Biochemist: The starting design is a 63-residue minibinder against a phosphohydrolase from Dielma fastidiosa.

Target: MSDSMVTQSGERVTPLACDEKQIHIEDIAHALSQLCRANGHTKYFYSVGQHCINCALEAKARGFGKQLQLTALLHDASEAYMADLIRPIKQQMPKYCEAEDQLLAVILKKYGLDPELPASIKMIDDAMLAAEFKDLVGPELIEYQAELITEPDLKEKTCSEIKQTYLKLFQELTQ

Starting design: MSPEEEIVEISADREDAARNLRFYIEFLYGKLRRADPGDRAGHQRALDEWLDAIRFYRRFLAQ

The predicted pose of the binder on its target:
């Protein structure tokens, strides 16, 4: 059984033993724009790509620098290769969590970022998840903990729109 | 460096740092409320983190 996959760009990637050279932002943006949140149980399609854009915009609104905005944009980039496994399942699979963390560290390091996510991004991600669940899944399922300062864009968008927005934002944050 | 120190460092100014520290305290409170009471060590760690952030914030305001 092969330990590799072929991405949209044609790159062969070994997710569990990944080399930075196998990682391409076009592949990440492509996959995340097509990857549903909450295992597809939102009221309509809402992608990991849209979530990451919203987190980056929140970091920007909070006055965080470009490196933190880029970290927010990339904080779920491992899911482009490993899928978005919901927390109730993932938390019972420590080897999966370790592999996911290792892949994310490779991705973040490729783009010059701290390979461990800082508290500033974790708190934004947690607040964004609460806001998303309230509007797109059901308010009683997640207790709101911290407030966002943005009104995140939770409208249904095409995969192409999200991919284009994701890549544009990436380019702006890496110039 | 501690998470509290990192938050101050990334903030634009003192008022912004105070706001971000409050955001962090709220985040930690959420973790504490979601902590499994049956996991006493994990619950204690979440409590300690939350209290540490509050103490840091008080010292920060007193400067």
């Amino acid at each position: 059984m092969s330990d590799s996959m072929v991405t949209q760009s044609g790159e062969r990637v070994t997710p569990l033993a990944c080399d930075e050279k196998q990682i391409h932002i076009e592949d990440i943006a492509h996959a995340l724009s097509q990857l549903c949140r909450a295992n597809g149980h939102t009221k309509y399609f809402y992608s990991v790509g849209q979530h990451c854009i919203n987190c980056a915009l929140e970091a920007k609104a909070r006055g965080f620098g470009k490196q933190l905005q880029l970290t927010a944009l990339l904080h779920d980039a491992s899911e482009a290769y490993m899928a978005d496994l919901i927390r109730p399942i993932k938390q019972q699979m420590p080897k999966y969590c370790e592999a996911e963390d290792q892949l994310l560290a490779v991705i973040l390091k490729k783009y010059g970022l701290d390979p461990e996510l800082p508290a500033s991004i974790k708190m934004i991600d947690d607040a964004m998840l609460a806001a998303e669940f309230k509007d797109l899944v059901g308010p009683e399922l997640i207790e709101y903990q911290a407030e966002l300062i943005t009104e995140p864009d939770l409208k249904e968008k095409t995969c192409s729109e999200i991919k284009q927005t994701y890549l544009k934002l990436f380019q702006e944050l890496t110039q | 460096m501690s998470p509290e120190e990192e938050i101050v460092e990334i903030s634009a100014d003192r008022e912004d740092a105070a706001r971000n520290l409050r955001f962090y305290i709220e985040f930690l409170y959420g973790k504490l409320r979601r902590a499994d009471p049956g996991d006493r060590a994990g619950h204690q760690r979440a409590l300690d983190e939350w209290l540490d952030a509050i103490r840091f914030y008080r010292r920060f305001l007193a400067q």

How does it sit?

Structural biologist: Every structure and outcome here is a computer prediction, not a measurement. The binder's first helix rests Ile7 on target Met123, and Ile10 on target Phe64 and Leu68. Its second helix gathers Phe23, Tyr24 and Phe27 around that same methionine. On either side, binder Asn20 hydrogen-bonds to target Arg62, while binder Arg33 and Arg34 form salt bridges with target Glu143 and Asp126.

Biochemist: Each step changes the best binder so far, the incumbent. What about valine in place of Ile7 and glutamate in place of Phe27?

Structural biologist: Both original residues touch target Met123, and Phe27 also lies against target Lys122 and Asp126. Predicted binding is far weaker, and no reliable pose emerges. Trading a ring for a negative charge near Asp126 could be costly, but the valine may contribute too.

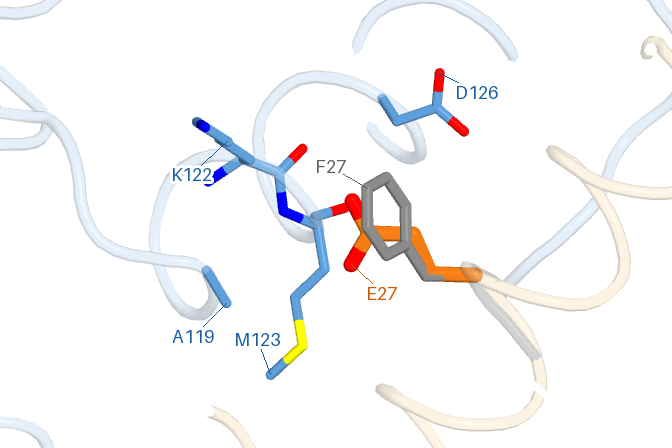
Glutamate (orange) in place of Phe27 (gray), overlaid on the earlier pose, with target Lys122, Met123 and Asp126 (blue). Only one of the repeated predictions is pictured each time, with dashes for its possible hydrogen bonds; the description keeps to bonds found in a majority of the models.

Biochemist: And glutamate in place of Ile10, leucine in place of Phe23 and tyrosine in place of His43?

Structural biologist: Ile10 covers target Phe64 and Leu68, Phe23 nestles among target Arg62, Met123, Ile124, Ala127 and Ala146, and His43 has no lasting contact. The variant ranks far lower. It cannot be placed with confidence, perhaps because two hydrophobic patches are disturbed at once.

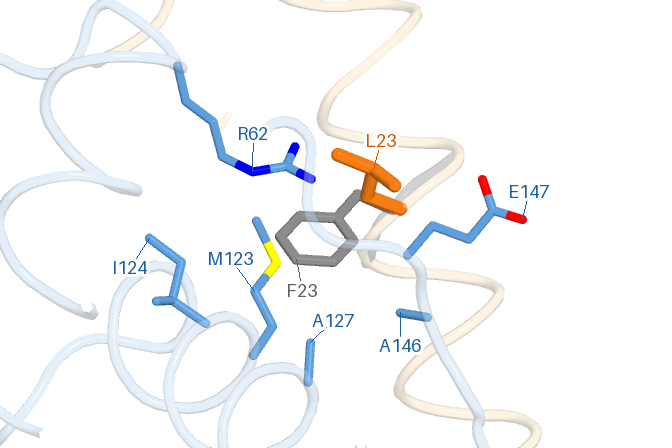
Leucine in place of Phe23, overlaid on the earlier pose, with target Arg62, Met123 and Ile124.

Biochemist: Suppose we have phenylalanine in place of Ile10, histidine in place of Phe23 and isoleucine in place of Glu26?

Structural biologist: That alters the same two patches, plus Glu26's contact with target Ala146. The modelled interface deteriorates sharply, leaving no trustworthy pose. The more polar histidine may suit Phe23's pocket poorly, though its effect isn't isolated.

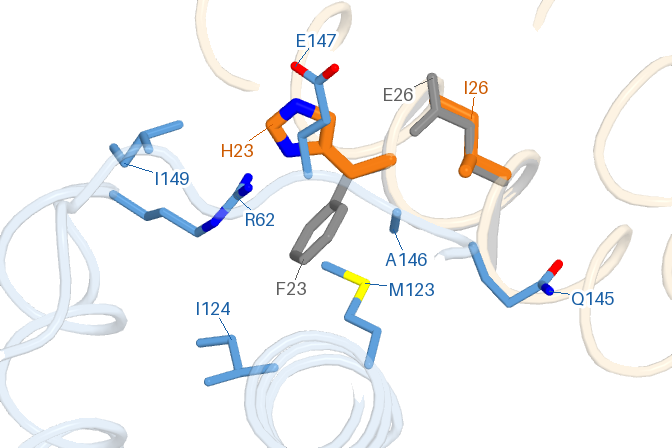
Histidine and isoleucine in place of Phe23 and Glu26, overlaid on the earlier pose, with target Met123 and Ala146.

Biochemist: What about aspartate in place of Glu26 and glutamine in place of Lys31?

Structural biologist: Glu26 leans on target Ala146, while Lys31 has no regular partner. This ranks higher and becomes the incumbent. Asp26 keeps Ala146 and adds packing and a hydrogen bond with target Tyr144, whereas Gln31 stays unengaged. The shorter acid plausibly fits this target loop better, but the changes come together.

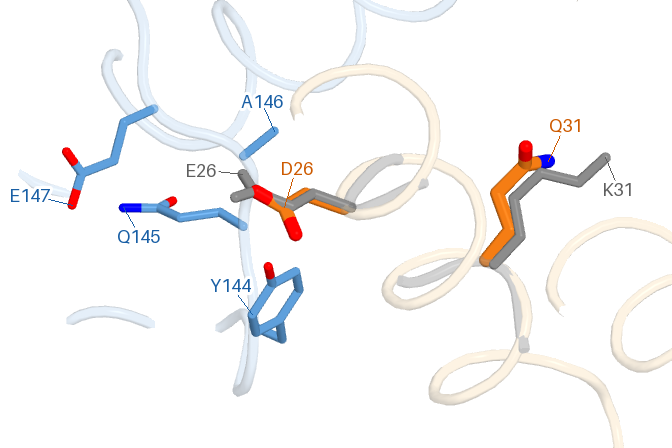
Aspartate and glutamine in place of Glu26 and Lys31, with target Tyr144 and Ala146.

Biochemist: And aspartate in place of Asn20?

Structural biologist: Asn20 hydrogen-bonds to target Arg62 and touches target Phe64. Predicted binding is stronger, so the change is carried forward. Asp20 retains Phe64 and forms a salt bridge with the arginine, and that charge pairing probably explains the gain.

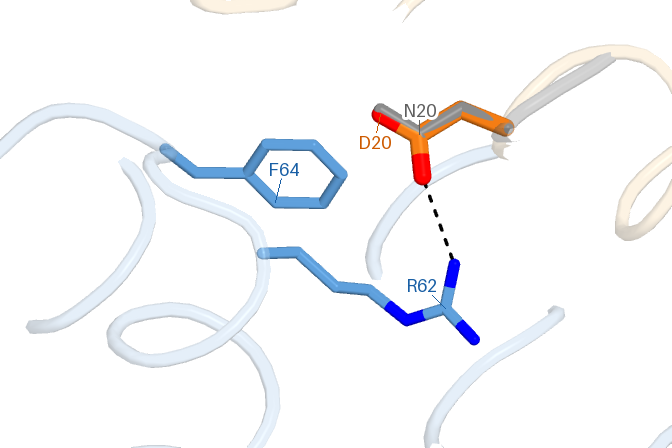
Aspartate in place of Asn20, with target Arg62 and Phe64.

Biochemist: What happens with glutamine in place of Ile10 and glutamate in place of Asp26?

Structural biologist: Ile10 sits on target Phe64 and Leu68, and Asp26 on target Tyr144 and Ala146. The pair is computed to be highly unfavorable. Gln10 keeps both neighbors and hydrogen-bonds to target Ser120, but Glu26 loses Tyr144. Either that loss or a polar amide on a hydrophobic patch could be responsible.

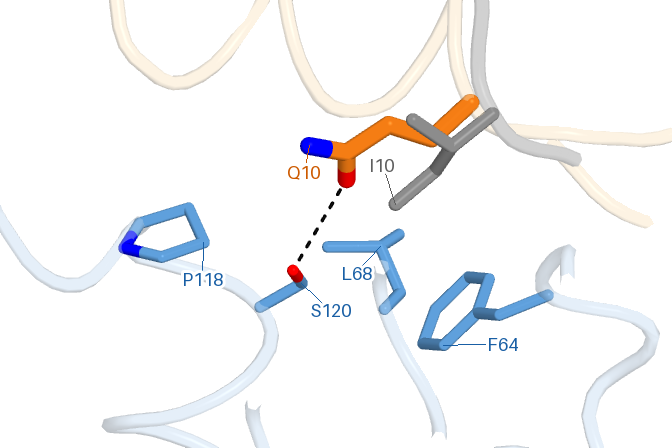
Glutamine in place of Ile10, with target Phe64, Leu68 and Ser120.

Biochemist: And glutamine in place of Ile10, asparagine in place of Asp20 and glycine in place of Asp26?

Structural biologist: Those same contacts are involved, along with Asp20's salt bridge to target Arg62. The ranking is about level, and the incumbent stays. Gly26 only grazes target Ala146, but Gln10 again reaches target Ser120, Asn20 hydrogen-bonds to Arg62's side chain and backbone, and binder Ala12 gains a backbone hydrogen bond with target Gly63. Gains and losses seem to cancel.

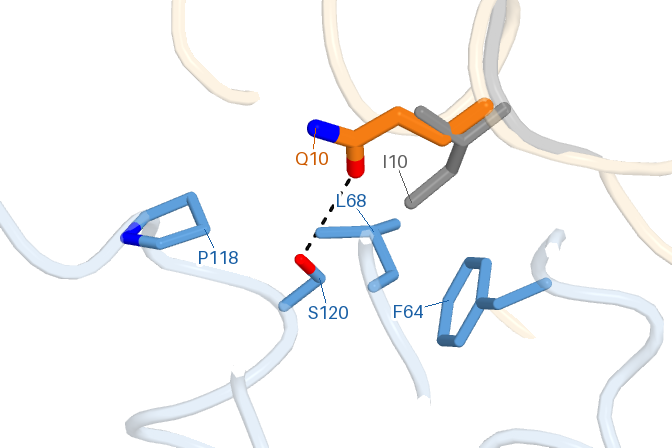
Glutamine in place of Ile10, with target Phe64, Leu68 and Ser120.

Biochemist: How about phenylalanine in place of Ile7?

Structural biologist: Ile7 touches just target Met123. The variant is expected to be a much weaker binder. The ring reaches target Ala119 and Ser120 as well, but binder Phe23 loses target Ile124 and Ala127. Extra bulk here may lever Phe23 partly out of its pocket.

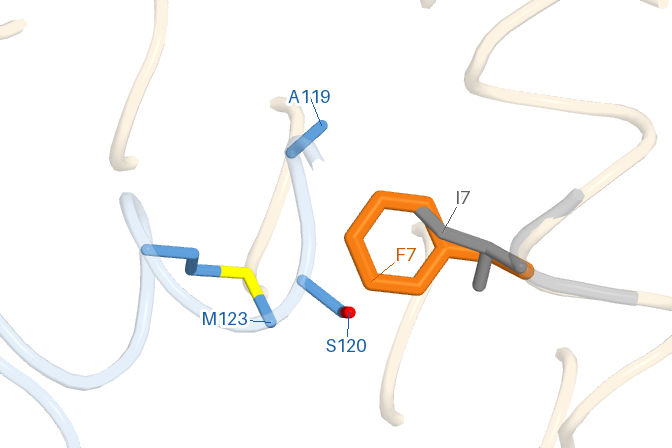
Phenylalanine in place of Ile7, with target Ala119, Ser120 and Met123.

Biochemist: And serine in place of Arg19 with histidine in place of Phe23?

Structural biologist: Phe23 fills its pocket, while Arg19 touches target Ile149 and Arg62, bonding to the latter's backbone despite their like charges. This ranks far lower, with no dependable pose. Histidine is again a suspect, though losing Arg19 could also matter.

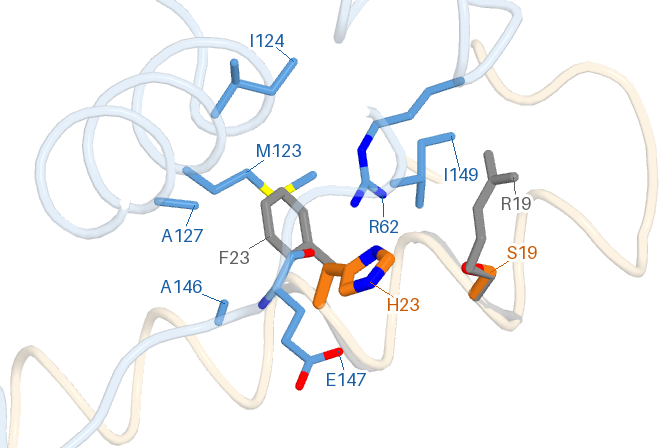
Serine and histidine in place of Arg19 and Phe23, overlaid on the earlier pose, with target Arg62, Met123 and Ile149.

Biochemist: What does glutamine in place of Ile10 do alone?

Structural biologist: Ile10 spans target Phe64 and Leu68. Predicted binding is far weaker. Gln10 keeps Leu68 and bonds to target Ser120 but loses Phe64. In this setting, the hydrogen bond apparently cannot repay the lost hydrophobic packing.

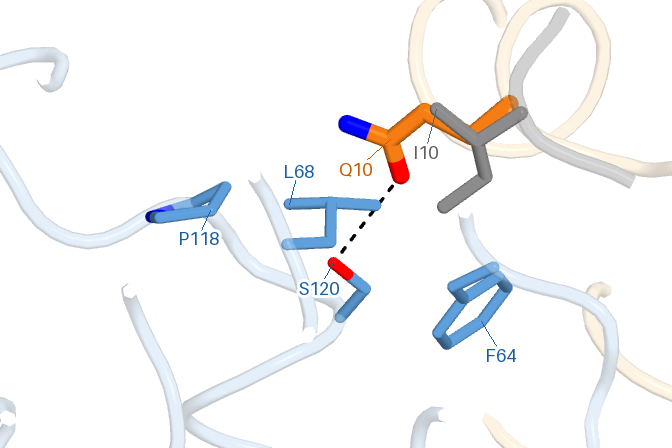
Glutamine in place of Ile10, with target Phe64, Leu68 and Ser120.

Biochemist: And glutamine in place of Ile10, with asparagine in place of both Asp13 and Asp20?

Structural biologist: Ile10 has that same patch, Asp13 sits in a loop without a steady partner, and Asp20 pairs with target Arg62. The modelled interface improves, and all three changes enter the incumbent. Gln10 contacts target Phe64, Leu68 and Ser120, Asn20 bonds to Arg62's side chain and backbone, and binder Ala12 pairs backbones with target Gly63. That pairing also appeared earlier with Gln10 and Asn20, suggesting they cooperate, although each alone ranks below the residue it replaces. Asn13 makes no steady contact, so its role is unclear.

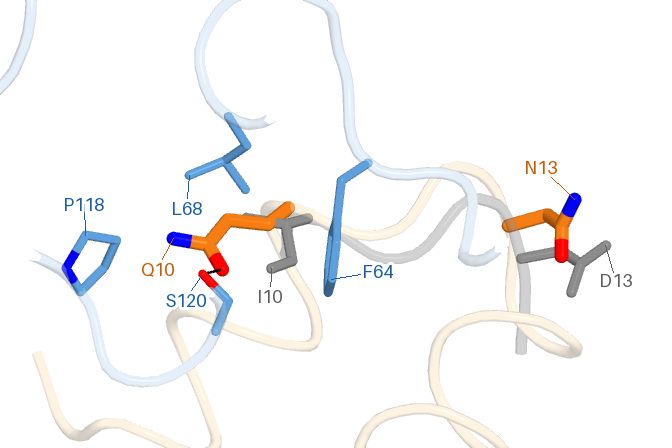
Glutamine and asparagine in place of Ile10 and Asp13, with target Phe64, Leu68 and Ser120.

Biochemist: What about valine in place of Phe23, phenylalanine in place of Gln31 and lysine in place of Arg33?

Structural biologist: Phe23 occupies its pocket, Gln31 brushes target Asp126, and Arg33 pairs with target Glu143. This step ranks far lower. Val23 and Lys33 scarcely reach the target, Phe31 finds no partner, and binder Asn20 loses its bond to target Arg62's side chain. Valine is probably too small, though the lost salt bridge may share the blame.

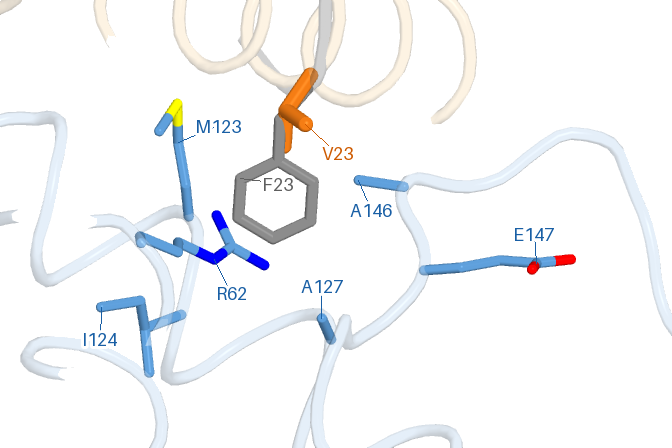
Valine in place of Phe23, with target Arg62, Met123 and Ala146.

Biochemist: And tyrosine in place of Gln10, isoleucine in place of Asp16 and glutamate in place of Arg19?

Structural biologist: Gln10 bonds to target Ser120, Asp16 skims target Arg62 and Gly63, and Arg19 rests on target Ile149. Predicted binding is weaker. Tyr10 still covers target Phe64 and Leu68, and Ile16 meets Gly63, but the Ser120 bond, the Ile149 contact and binder Ala12's backbone pairing disappear. Those losses likely outweigh the new contacts, including binder Arg34's with target Ile142 and Tyr144.

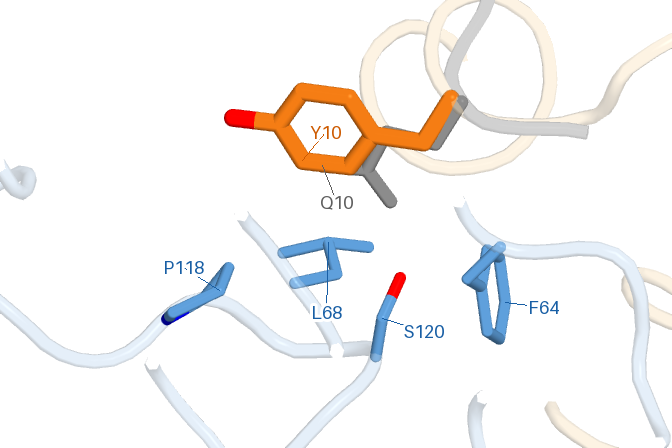
Tyrosine in place of Gln10, with target Phe64, Leu68 and Ser120.

Biochemist: How does tryptophan in place of Asn20 fare?

Structural biologist: Asn20 hydrogen-bonds to target Arg62 beside target Phe64. The change is computed to be strongly unfavorable, and the binder's placement becomes uncertain. The large ring presumably crowds the site and cannot reproduce the amide's bonds.

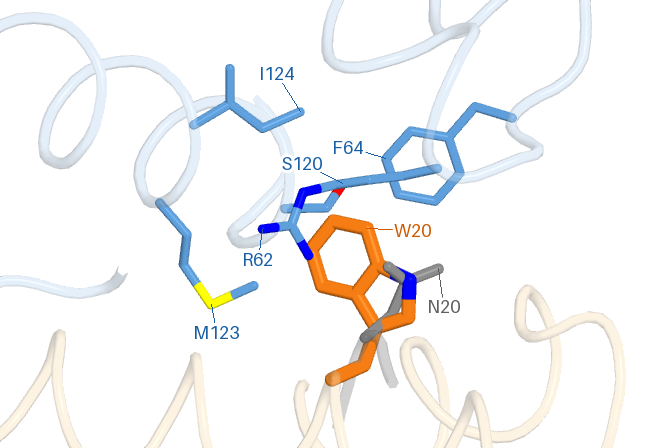
Tryptophan in place of Asn20, with target Arg62, Phe64 and Met123.

Biochemist: And glutamate in place of Asn20 with phenylalanine in place of Asp26?

Structural biologist: The old residues hydrogen-bond to target Arg62 and Tyr144, respectively. The modelled interface deteriorates. Glu20 makes a salt bridge with Arg62, but Phe26 merely grazes target Glu147, and binder Ile7 and Ala12 lose target Met123 and Gly63. The larger side chains may shift the binder.

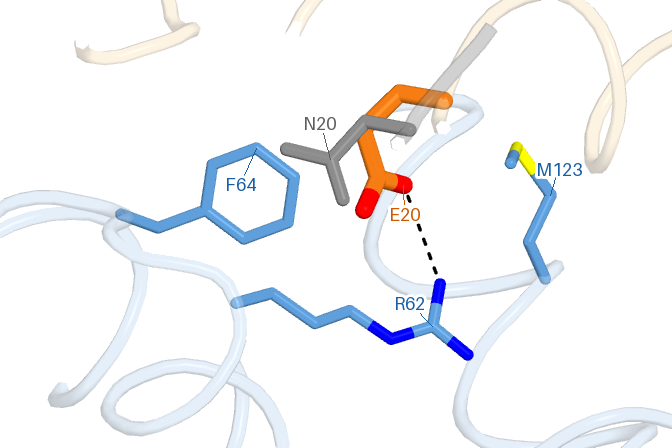
Glutamate in place of Asn20, with target Arg62, Phe64 and Met123.

Biochemist: What of leucine in place of Phe23, glycine in place of Asp26 and tyrosine in place of Trp50?

Structural biologist: Phe23 fills its pocket, Asp26 holds target Tyr144 and Ala146, and Trp50 has no stable target contact. This is expected to be a weaker binder. Leu23 reaches only target Arg62 and Glu147, and neither Gly26 nor Tyr50 engages. An underfilled pocket is one plausible cause.

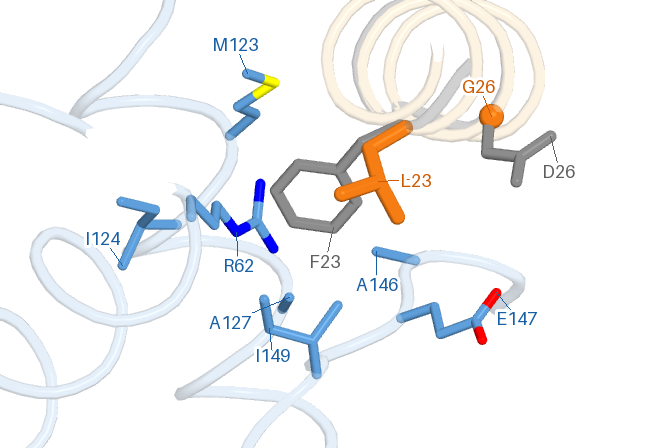
Leucine and glycine in place of Phe23 and Asp26, with target Arg62, Ala146 and Glu147.

Biochemist: And glutamate in place of Asp26 alone?

Structural biologist: Asp26 touches target Ala146 and bonds to target Tyr144. Predicted binding is essentially unchanged, so aspartate stays. Glu26 keeps only Ala146, which suggests the Tyr144 bond is dispensable here and cautions against crediting it with the earlier gain.

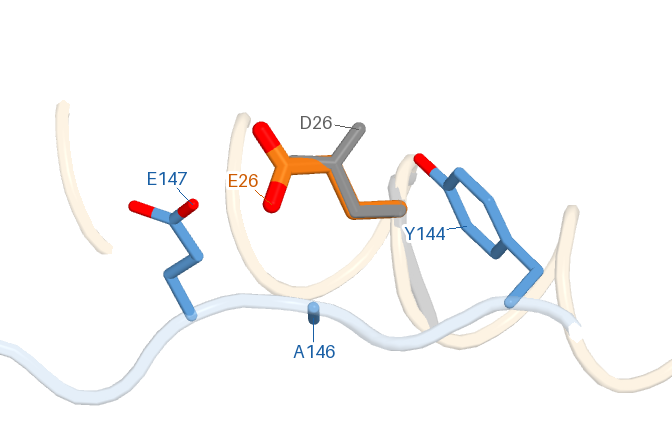
Glutamate in place of Asp26, with target Tyr144 and Ala146.

Biochemist: What about leucine in place of Gln31?

Structural biologist: Gln31 hardly reaches target Asp126. The variant ranks alongside the incumbent and isn't kept. Leu31 has no persistent contact, so this position probably contributes little.

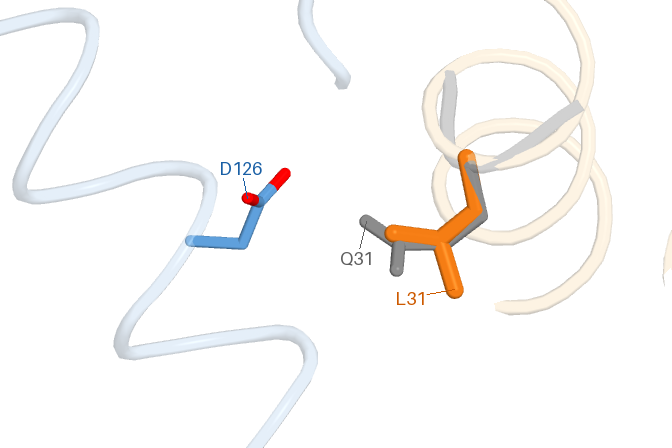
Leucine in place of Gln31, with target Asp126.

Biochemist: And phenylalanine in place of Tyr29?

Structural biologist: Tyr29 lies against target Tyr144. The modelled interface holds steady, and the incumbent remains. Phe29 makes the same contact, so the hydroxyl appears unnecessary.

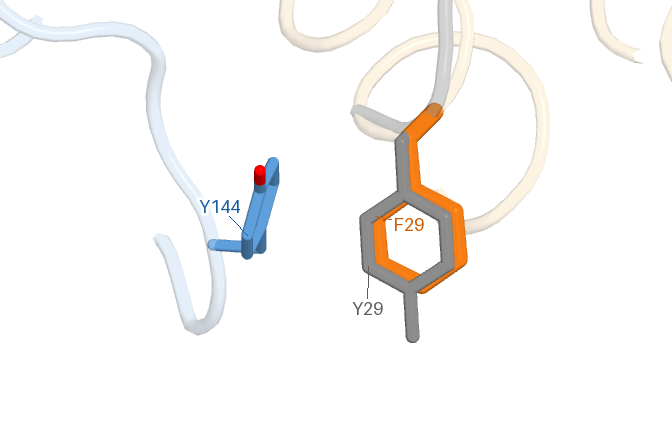
Phenylalanine in place of Tyr29, with target Tyr144.

Biochemist: Which design ranks highest overall?

Structural biologist: The one carrying Gln10, Asn13, Asp26 and Gln31, with its original Asn20 restored. Its predicted binding is far stronger than the start's, and its interface is modelled with confidence.

Final design: MSPEEEIVEQSANREDAARNLRFYIDFLYGQLRRADPGDRAGHQRALDEWLDAIRFYRRFLAQ

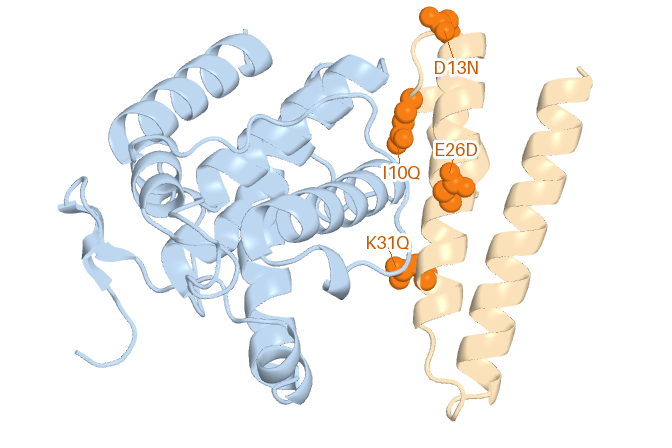
The final complex, with the target pale blue, the binder pale orange and side chains that differ from the start as orange spheres.

Biochemist: So what does this target want from a binder?

Structural biologist: The predictions favor a hydrophobic center around target Met123, with binder Phe23 seated in its pocket, aromatic Tyr24 and Phe27 alongside, and a moderately sized Ile7. At binder position 20 they favor a short polar side chain facing target Arg62, chosen together with position 10. Aspartate suits Ile10, but the highest-ranked combination is Asn20 with Gln10 and Asn13, where binder Ala12 meets target Gly63. That design also keeps binder Arg33 and Arg34 opposite target Glu143 and Asp126, though neither is tested alone.

There is latitude at binder position 26 for either acid, at 29 for tyrosine or phenylalanine, and at 31 for glutamine or leucine. The predictions argue against bulky rings at 7 or 20, and against adding Gln10 while keeping Asp20. Every variant replacing Phe23 or Phe27 also ranks lower, though always with other changes present.